Target, the GatB/YqeY domain-containing protein from Candidatus Nomurabacteria: MLHEQVKNGVKEAMLAKDAGLLKARRNILAAFTNELVAQKRKPIESLSDEEALKVIERMVKKAKKAIEMFKQGGRADLVAEEEAEIKIFESYLSR

Starting minibinder: SAIERIMEVMYEWLVEVAGDEEEAREVADFLREEQEDDIEEVIEYFGDELEELLDAYEAGELSADDFVDQLFVLEYRASQARRARLR

Computed backbone of the complex, before any changes:
């Protein structure tokens, strides 16, 4: 299950002390919880794989819009952060 | 401080995740440095919500897992709010 895979991935990133993976996976997990709440479901439930993939797809789309905004503002530092995060998000989509 | 209260919960949670007190301490030290700015953003944008979350945990109304899940939500929301202001 993708939702459980992301939860375990956050723990793995913490134990490995990998800040970039931790941040990206943490953000995915938080978005899953937000989706459950938005559907008026308990935050302890799990999303289906179909629901989880849709959430991640929306996160990628939003991040790409943010990248364009940061490019227009000359914020290459923020662009680089978003691009690194998107690669991690997209790794879940290609499976 | 809110940061110290959060790190106490995180440490207790990490002991169970790692299964090793020494490793949990090393990870907690890493998280303290990595999450300080994120937590300051939560305090800035959602400080009242963070205080309610800490109170509920300390009153025994939340598990450490539930606290961590909800803290991550606040961190994500604060990050989104900060990015919206940078436009």

All structures and effects on binding described here were computed predictions, not measurements.

## Trial 1: position 30

F30->Y left predicted binding about the same as that of the parent sequence, the best design so far. On the binder's second helix, F30 had rested against target K17 and A19. Tyrosine, which adds a hydroxyl, hydrogen-bonded to the backbone of both, but a salt bridge from binder E26 to target K17 disappeared. Gains and losses may have cancelled, and the substitution was not kept.

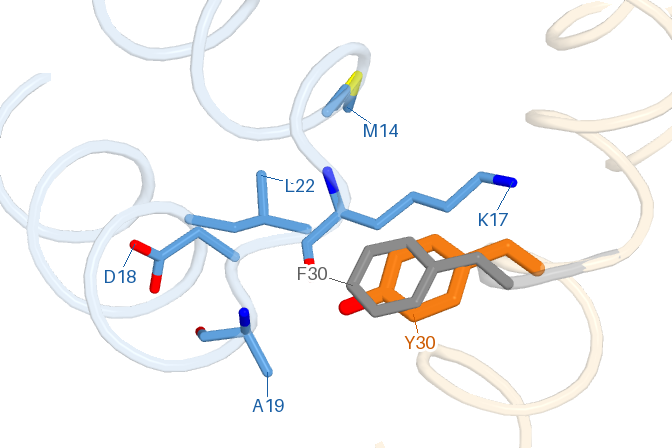
F30->Y near target K17 and A19, with the old side chain in gray, the new one in orange and target residues in blue. Throughout, dashed lines are the polar contacts of just the one model drawn; some don't hold up in repeat predictions, and the text doesn't count them.

## Trial 2: position 27

With V27->R, predicted binding hardly moved. Valine, also on the second helix, had lain against target M14 and L15. Arginine hydrogen-bonded to their backbone but brought its positive charge close to target K17, and binder W13 and F72 lost some packing. These costs plausibly offset the new bonds, so valine stayed.

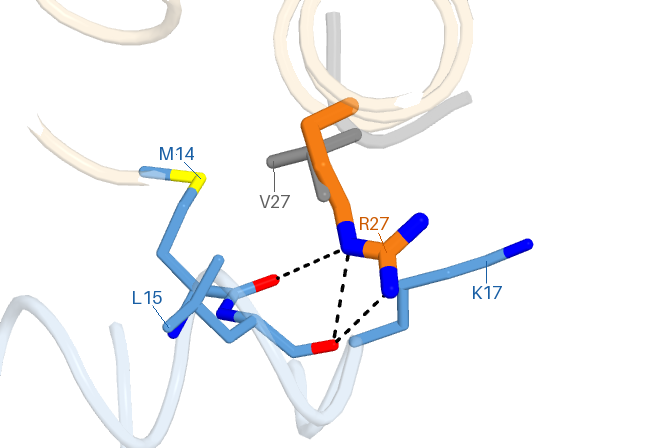
V27->R beside target M14, L15 and K17.

## Trial 3: position 83

R83->K made predicted binding stronger. On the fourth helix, arginine had paired with target E82 while sitting near the like charge of target K23. Lysine preserved the pairing without that close approach, and binder D38 gained a salt bridge to K23. Relief of repulsion was a likely explanation, and this design became the parent sequence.

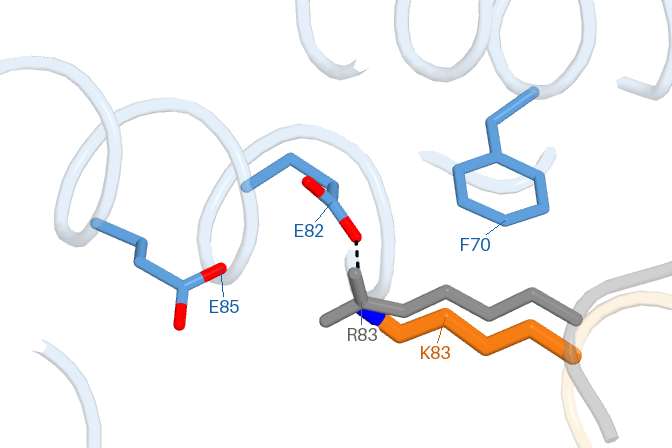
R83->K with target F70, E82 and E85.

## Trial 4: position 13

Predicted binding strengthened with W13->F, which was carried forward. Both rings packed from the first helix against target K11 and M14, so the contacts did not explain the gain. The smaller ring may simply have fitted more comfortably.

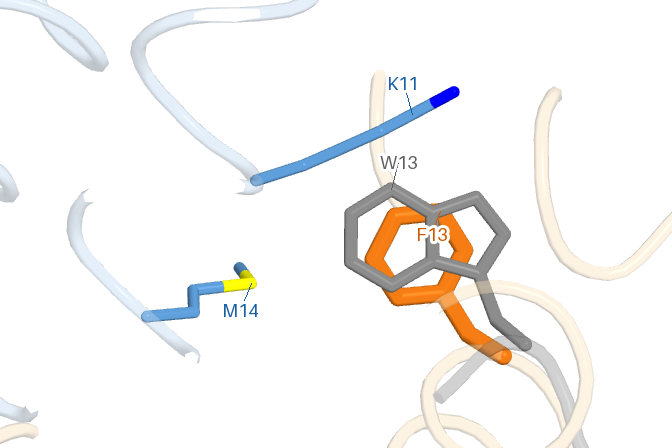
W13->F next to target K11 and M14.

## Trial 5: positions 30, 31 and 38

F30->Y + L31->V + D38->N gave far weaker predicted binding and was discarded. Among these second-helix residues, Y30 again bonded to the target backbone and V31 still met target M14, as leucine had. Uncharged N38, however, lost aspartate's salt bridges to target K23 and R26. Binder E34 and E75 also lost packing. Tyrosine alone had been tolerated earlier, but this trial could not assign blame to any one substitution.

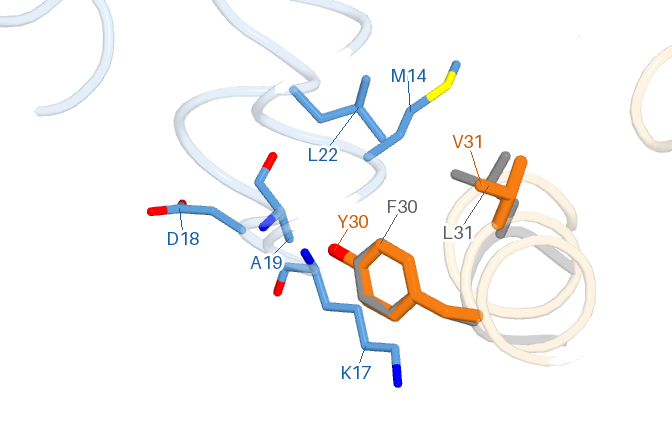
F30->Y + L31->V near target M14, K17 and A19.

## Trial 6: position 35

Q35->E made no appreciable difference to predicted binding. Glutamine, on the second helix, had only grazed target R26, whereas glutamate formed a salt bridge with it. That arginine already paired with binder D38 and E75, so another acid perhaps had little to add. Glutamine was retained.

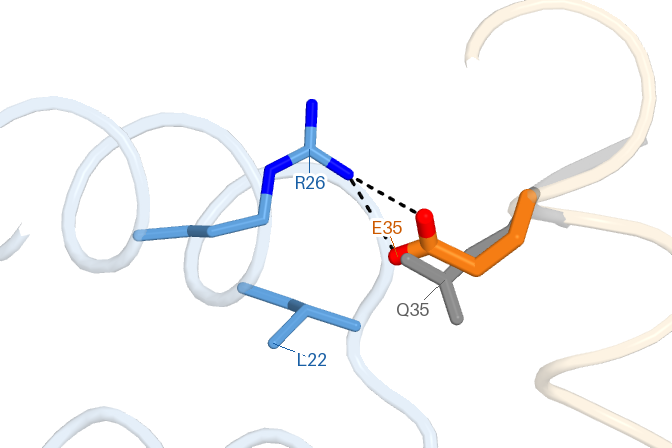
Q35->E with target L22 and R26.

## Trial 7: position 27

After V27->I, predicted binding was essentially unchanged. Isoleucine covered target M14 and L15 just as valine had, while binder L31 lost touch with M14. The extra carbon apparently offered no net benefit and was not adopted.

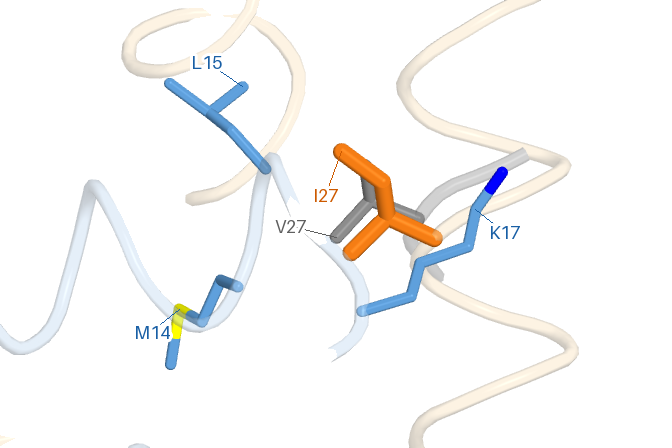
V27->I beside target M14, L15 and K17.

## Trial 8: position 48

D48->G was neutral for predicted binding and was not kept. Neither residue at this third-helix position made lasting contact with the target, which probably explained why the side chain could be removed.

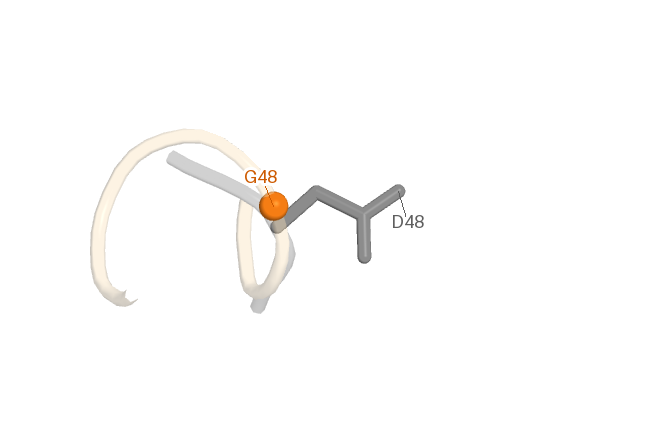
D48->G, with no target residue close enough to be drawn.

## Trial 9: position 77

R77->N produced stronger predicted binding and entered the parent sequence. The long arginine on the fourth helix had found no stable partner on the target. Asparagine hydrogen-bonded to target N34, suggesting that a short amide, able to both donate and accept hydrogen bonds, better matched this polar spot.

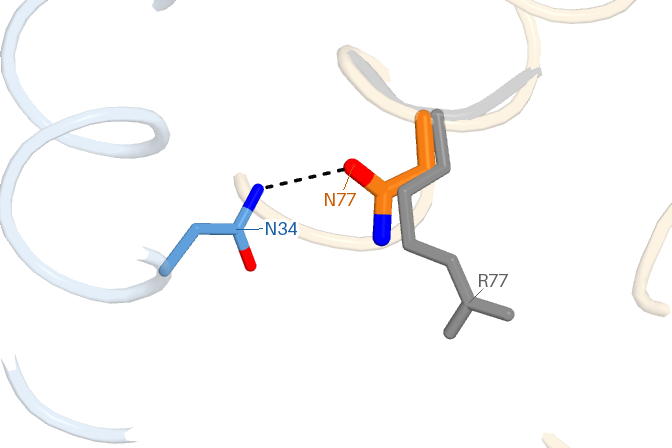
R77->N beside target N34.

## Trial 10: positions 69, 75 and 87

Predicted binding was stronger with D69->E + E75->M + R87->Q, and all three were carried forward. On the fourth helix, E69 maintained aspartate's salt bridge to target K7. M75 gave up glutamate's salt bridge to target R26 but still packed against it, and binder Q35 gained a hydrogen bond to that arginine. At the binder's tip, Q87 rested on target M69 as arginine had. Removing a positive charge may have suited this rather basic target surface, but the individual contributions could not be separated.

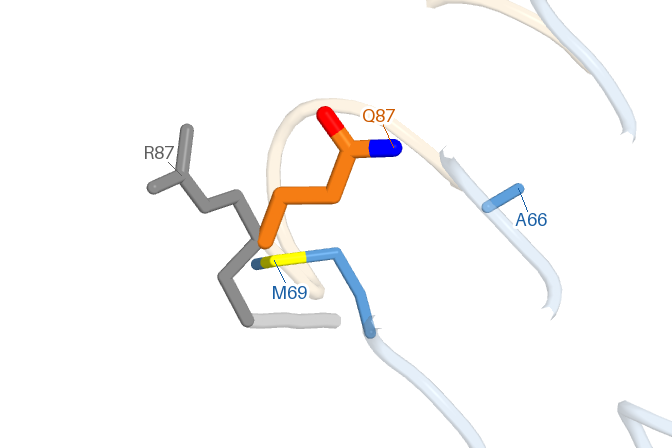
R87->Q near target A66 and M69.

## Trial 11: position 75

M75->V left predicted binding roughly level, and methionine stayed. The shorter valine scarcely reached target R26. The hydrogen bond from binder Q35 to R26 and the salt bridge from binder D38 to target K23 also vanished. None of these contacts therefore appeared essential.

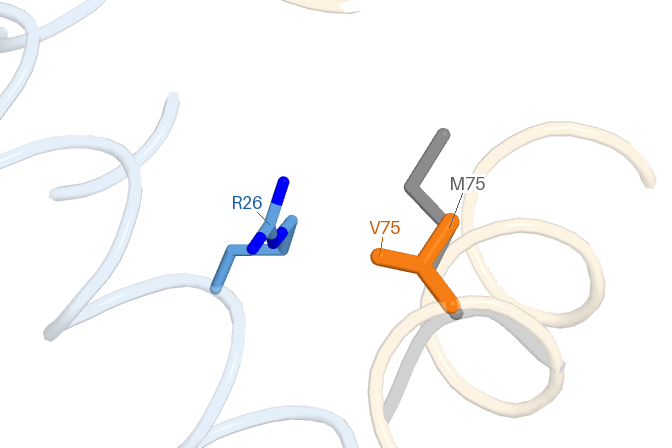
M75->V beside target R26.

## Trial 12: position 72

F72->A had little effect on predicted binding. Phenylalanine had reached from the fourth helix to target V10, M14 and R26, of which alanine retained only R26. Meanwhile, binder E34 gained packing on target L22 and a salt bridge to R26, possibly compensating for the missing ring. The parent sequence kept F72.

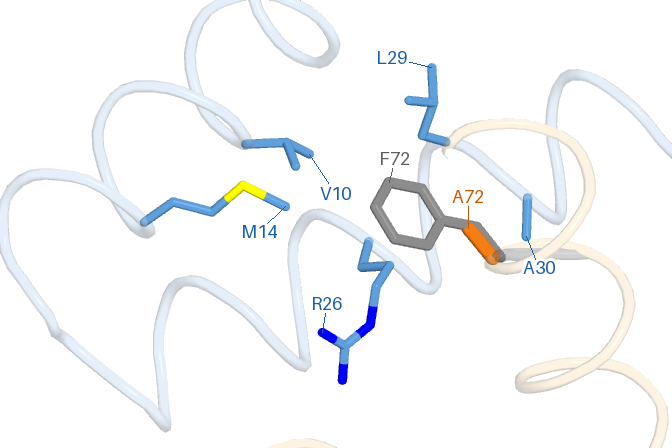
F72->A with target V10, M14, R26, L29 and A30.

## Trial 13: positions 17, 72 and 76

V17->Y + F72->Y + Y76->I made predicted binding much weaker, and the set was dropped. On the first helix, Y17 kept valine's contacts with target K11 and L15, while Y72 no longer touched target V10. Y76, on the fourth helix, had spanned target N27, A30, A31 and M59, but isoleucine reached only A30. Binder Q80 also lost its hydrogen bond to target K62. Shrinking the broad footprint of Y76 was a plausible cause, although crowding by either new tyrosine could have contributed.

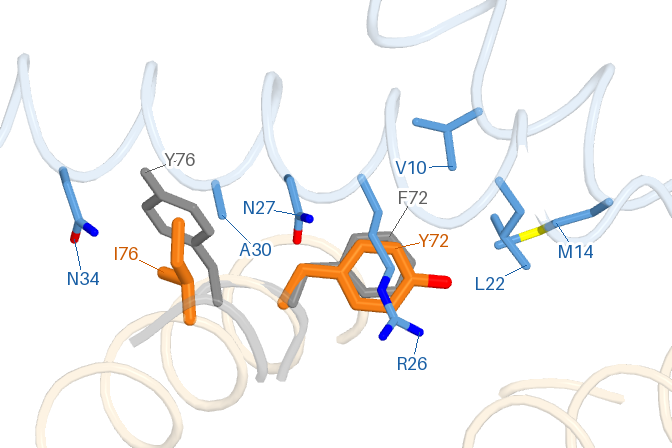
F72->Y + Y76->I near target V10, M14, R26, N27 and A30.

## Trial 14: position 55

Predicted binding held steady with D55->N, which was not adopted. This third-helix position had no persistent target contact before or after, so its charge seemed to matter little.

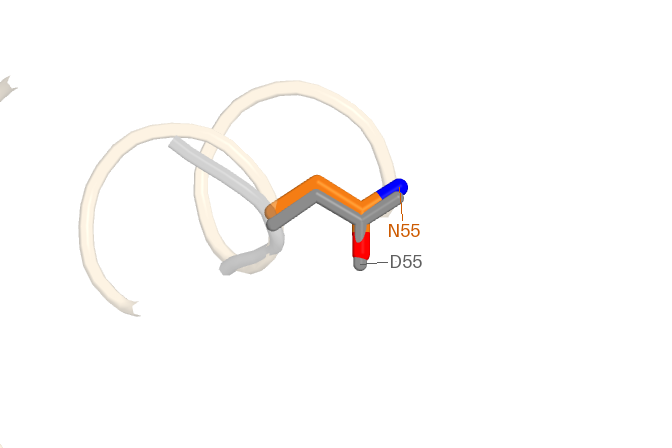
D55->N, with no target residue near enough to be shown.

## Trial 15: positions 30, 73 and 86

F30->L + V73->S + L86->Y resulted in weaker predicted binding and was set aside. L30 held on to target K17 but not A19. On the fourth helix, V73 had packed against target A30 and T33, which the small, polar serine only brushed. Further along, L86 had touched target F70, and tyrosine added target M69 and L78 plus a hydrogen bond to target R75. The bond from binder Q80 to target K62 was lost again. New contacts at one end evidently did not make up for the changes as a whole.

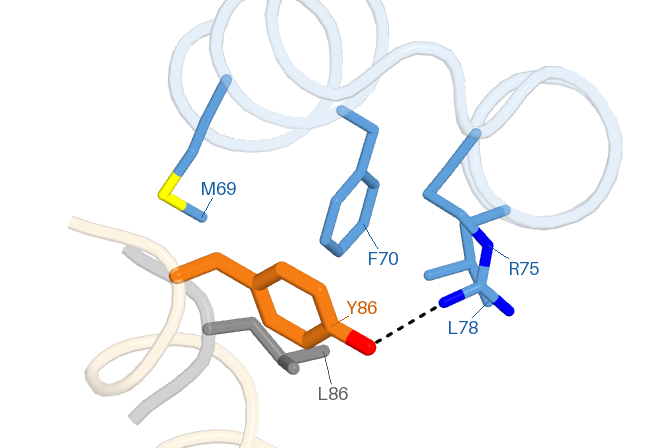
L86->Y with target M69, F70, R75 and L78.

## Trial 16: position 30

On its own, F30->L gave predicted binding similar to that of the parent sequence and was not kept. Leucine again touched target K17 but not A19, and binder L14 gained contact with target M14 as binder V27 left target L15. The previous loss thus probably involved V73->S, L86->Y or an interplay among the substitutions.

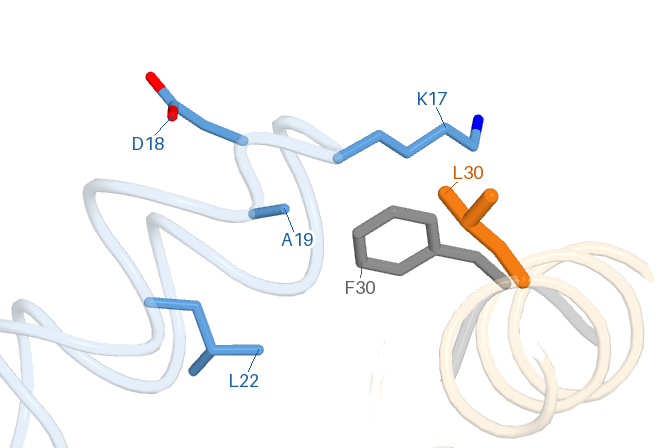
F30->L near target K17, D18, A19 and L22.

## Trial 17: positions 26, 27 and 30

E26->D + V27->I + F30->D barely altered predicted binding, so the parent sequence stood. On the second helix, D26 preserved the salt bridge to target K17, I27 touched target L15 but not M14, and D30 lay against K17 without reaching target A19. Binder L14 picked up contact with M14. With tyrosine, leucine and now aspartate tolerated at position 30, an aromatic ring there appeared optional.

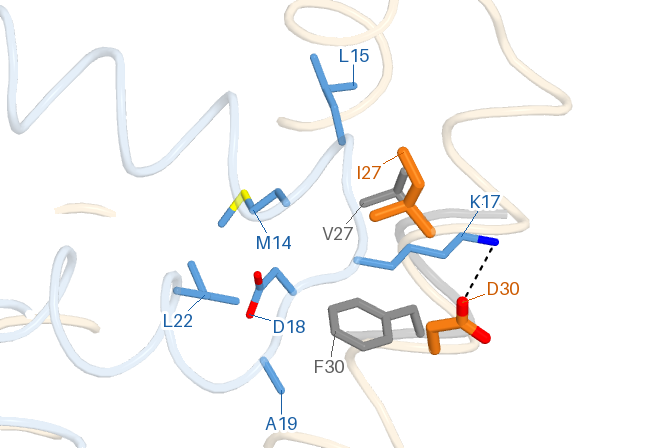
V27->I + F30->D near target M14, L15, K17 and A19.

## Trial 18: position 38

D38->N alone left predicted binding about where it was, and aspartate was retained. The salt bridges to target K23 and R26 disappeared, but binder E34 formed one with R26 and may have stood in. The large drop in trial 5 thus more likely reflected L31->V or the combination, though the parent sequence had changed since then.

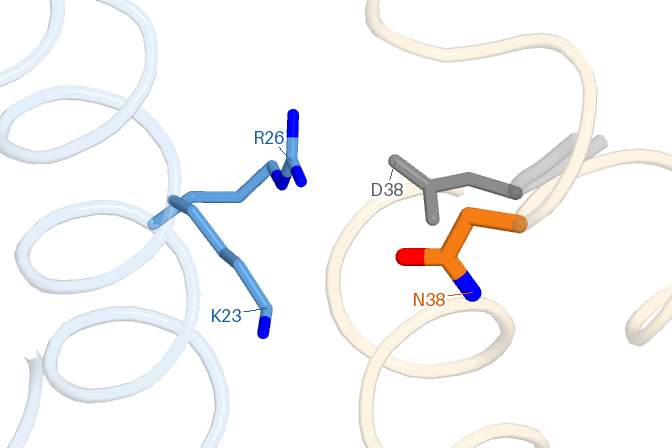
D38->N beside target K23 and R26.

## The best design

The best design carried W13->F + D69->E + E75->M + R77->N + R83->K + R87->Q. Its predicted binding was far stronger than that of the starting minibinder, and its interface was modelled with confidence.

Final sequence: SAIERIMEVMYEFLVEVAGDEEEAREVADFLREEQEDDIEEVIEYFGDELEELLDAYEAGELSADDFVEQLFVLMYNASQARKARLQ

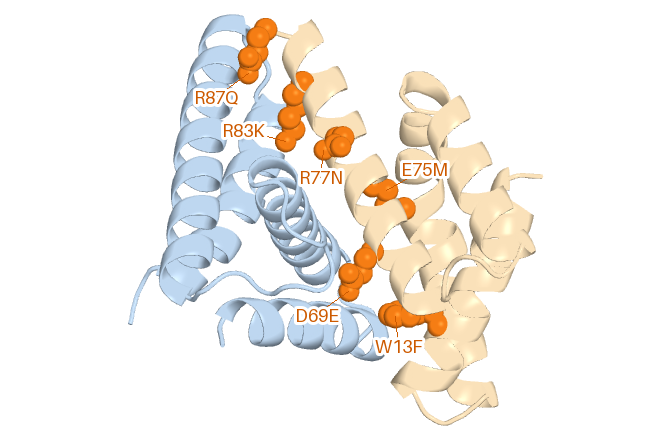
The whole final complex, with the target in pale blue, the binder in pale orange and side chains that differ from the start as orange spheres.

## What this target wants from a binder

The predictions favored nonpolar packing bordered by well-placed polar partners. Binder F13, V17, V27 and L31 covered the patch formed by target K11, M14 and L15, while V73 and Y76 covered the surface around target A30. The clearest individual gains came from phenylalanine rather than tryptophan at binder position 13, asparagine at 77 facing target N34, and lysine rather than arginine at 83 facing target E82.

Acids at binder positions 26, 38 and 69 complemented target K17, K23, R26 and K7, although neither adding an acid near R26 nor removing D38 mattered much. Binder positions 27, 30, 48 and 55 tolerated change, as did smaller side chains at 72 and 75.

The predictions argued for keeping arginine away from the target's lysines and against assuming that more contacts mean a better design. They also suggested caution about shrinking binder L31, V73 or Y76. Each design with weaker predicted binding had trimmed one of these, though always alongside other substitutions.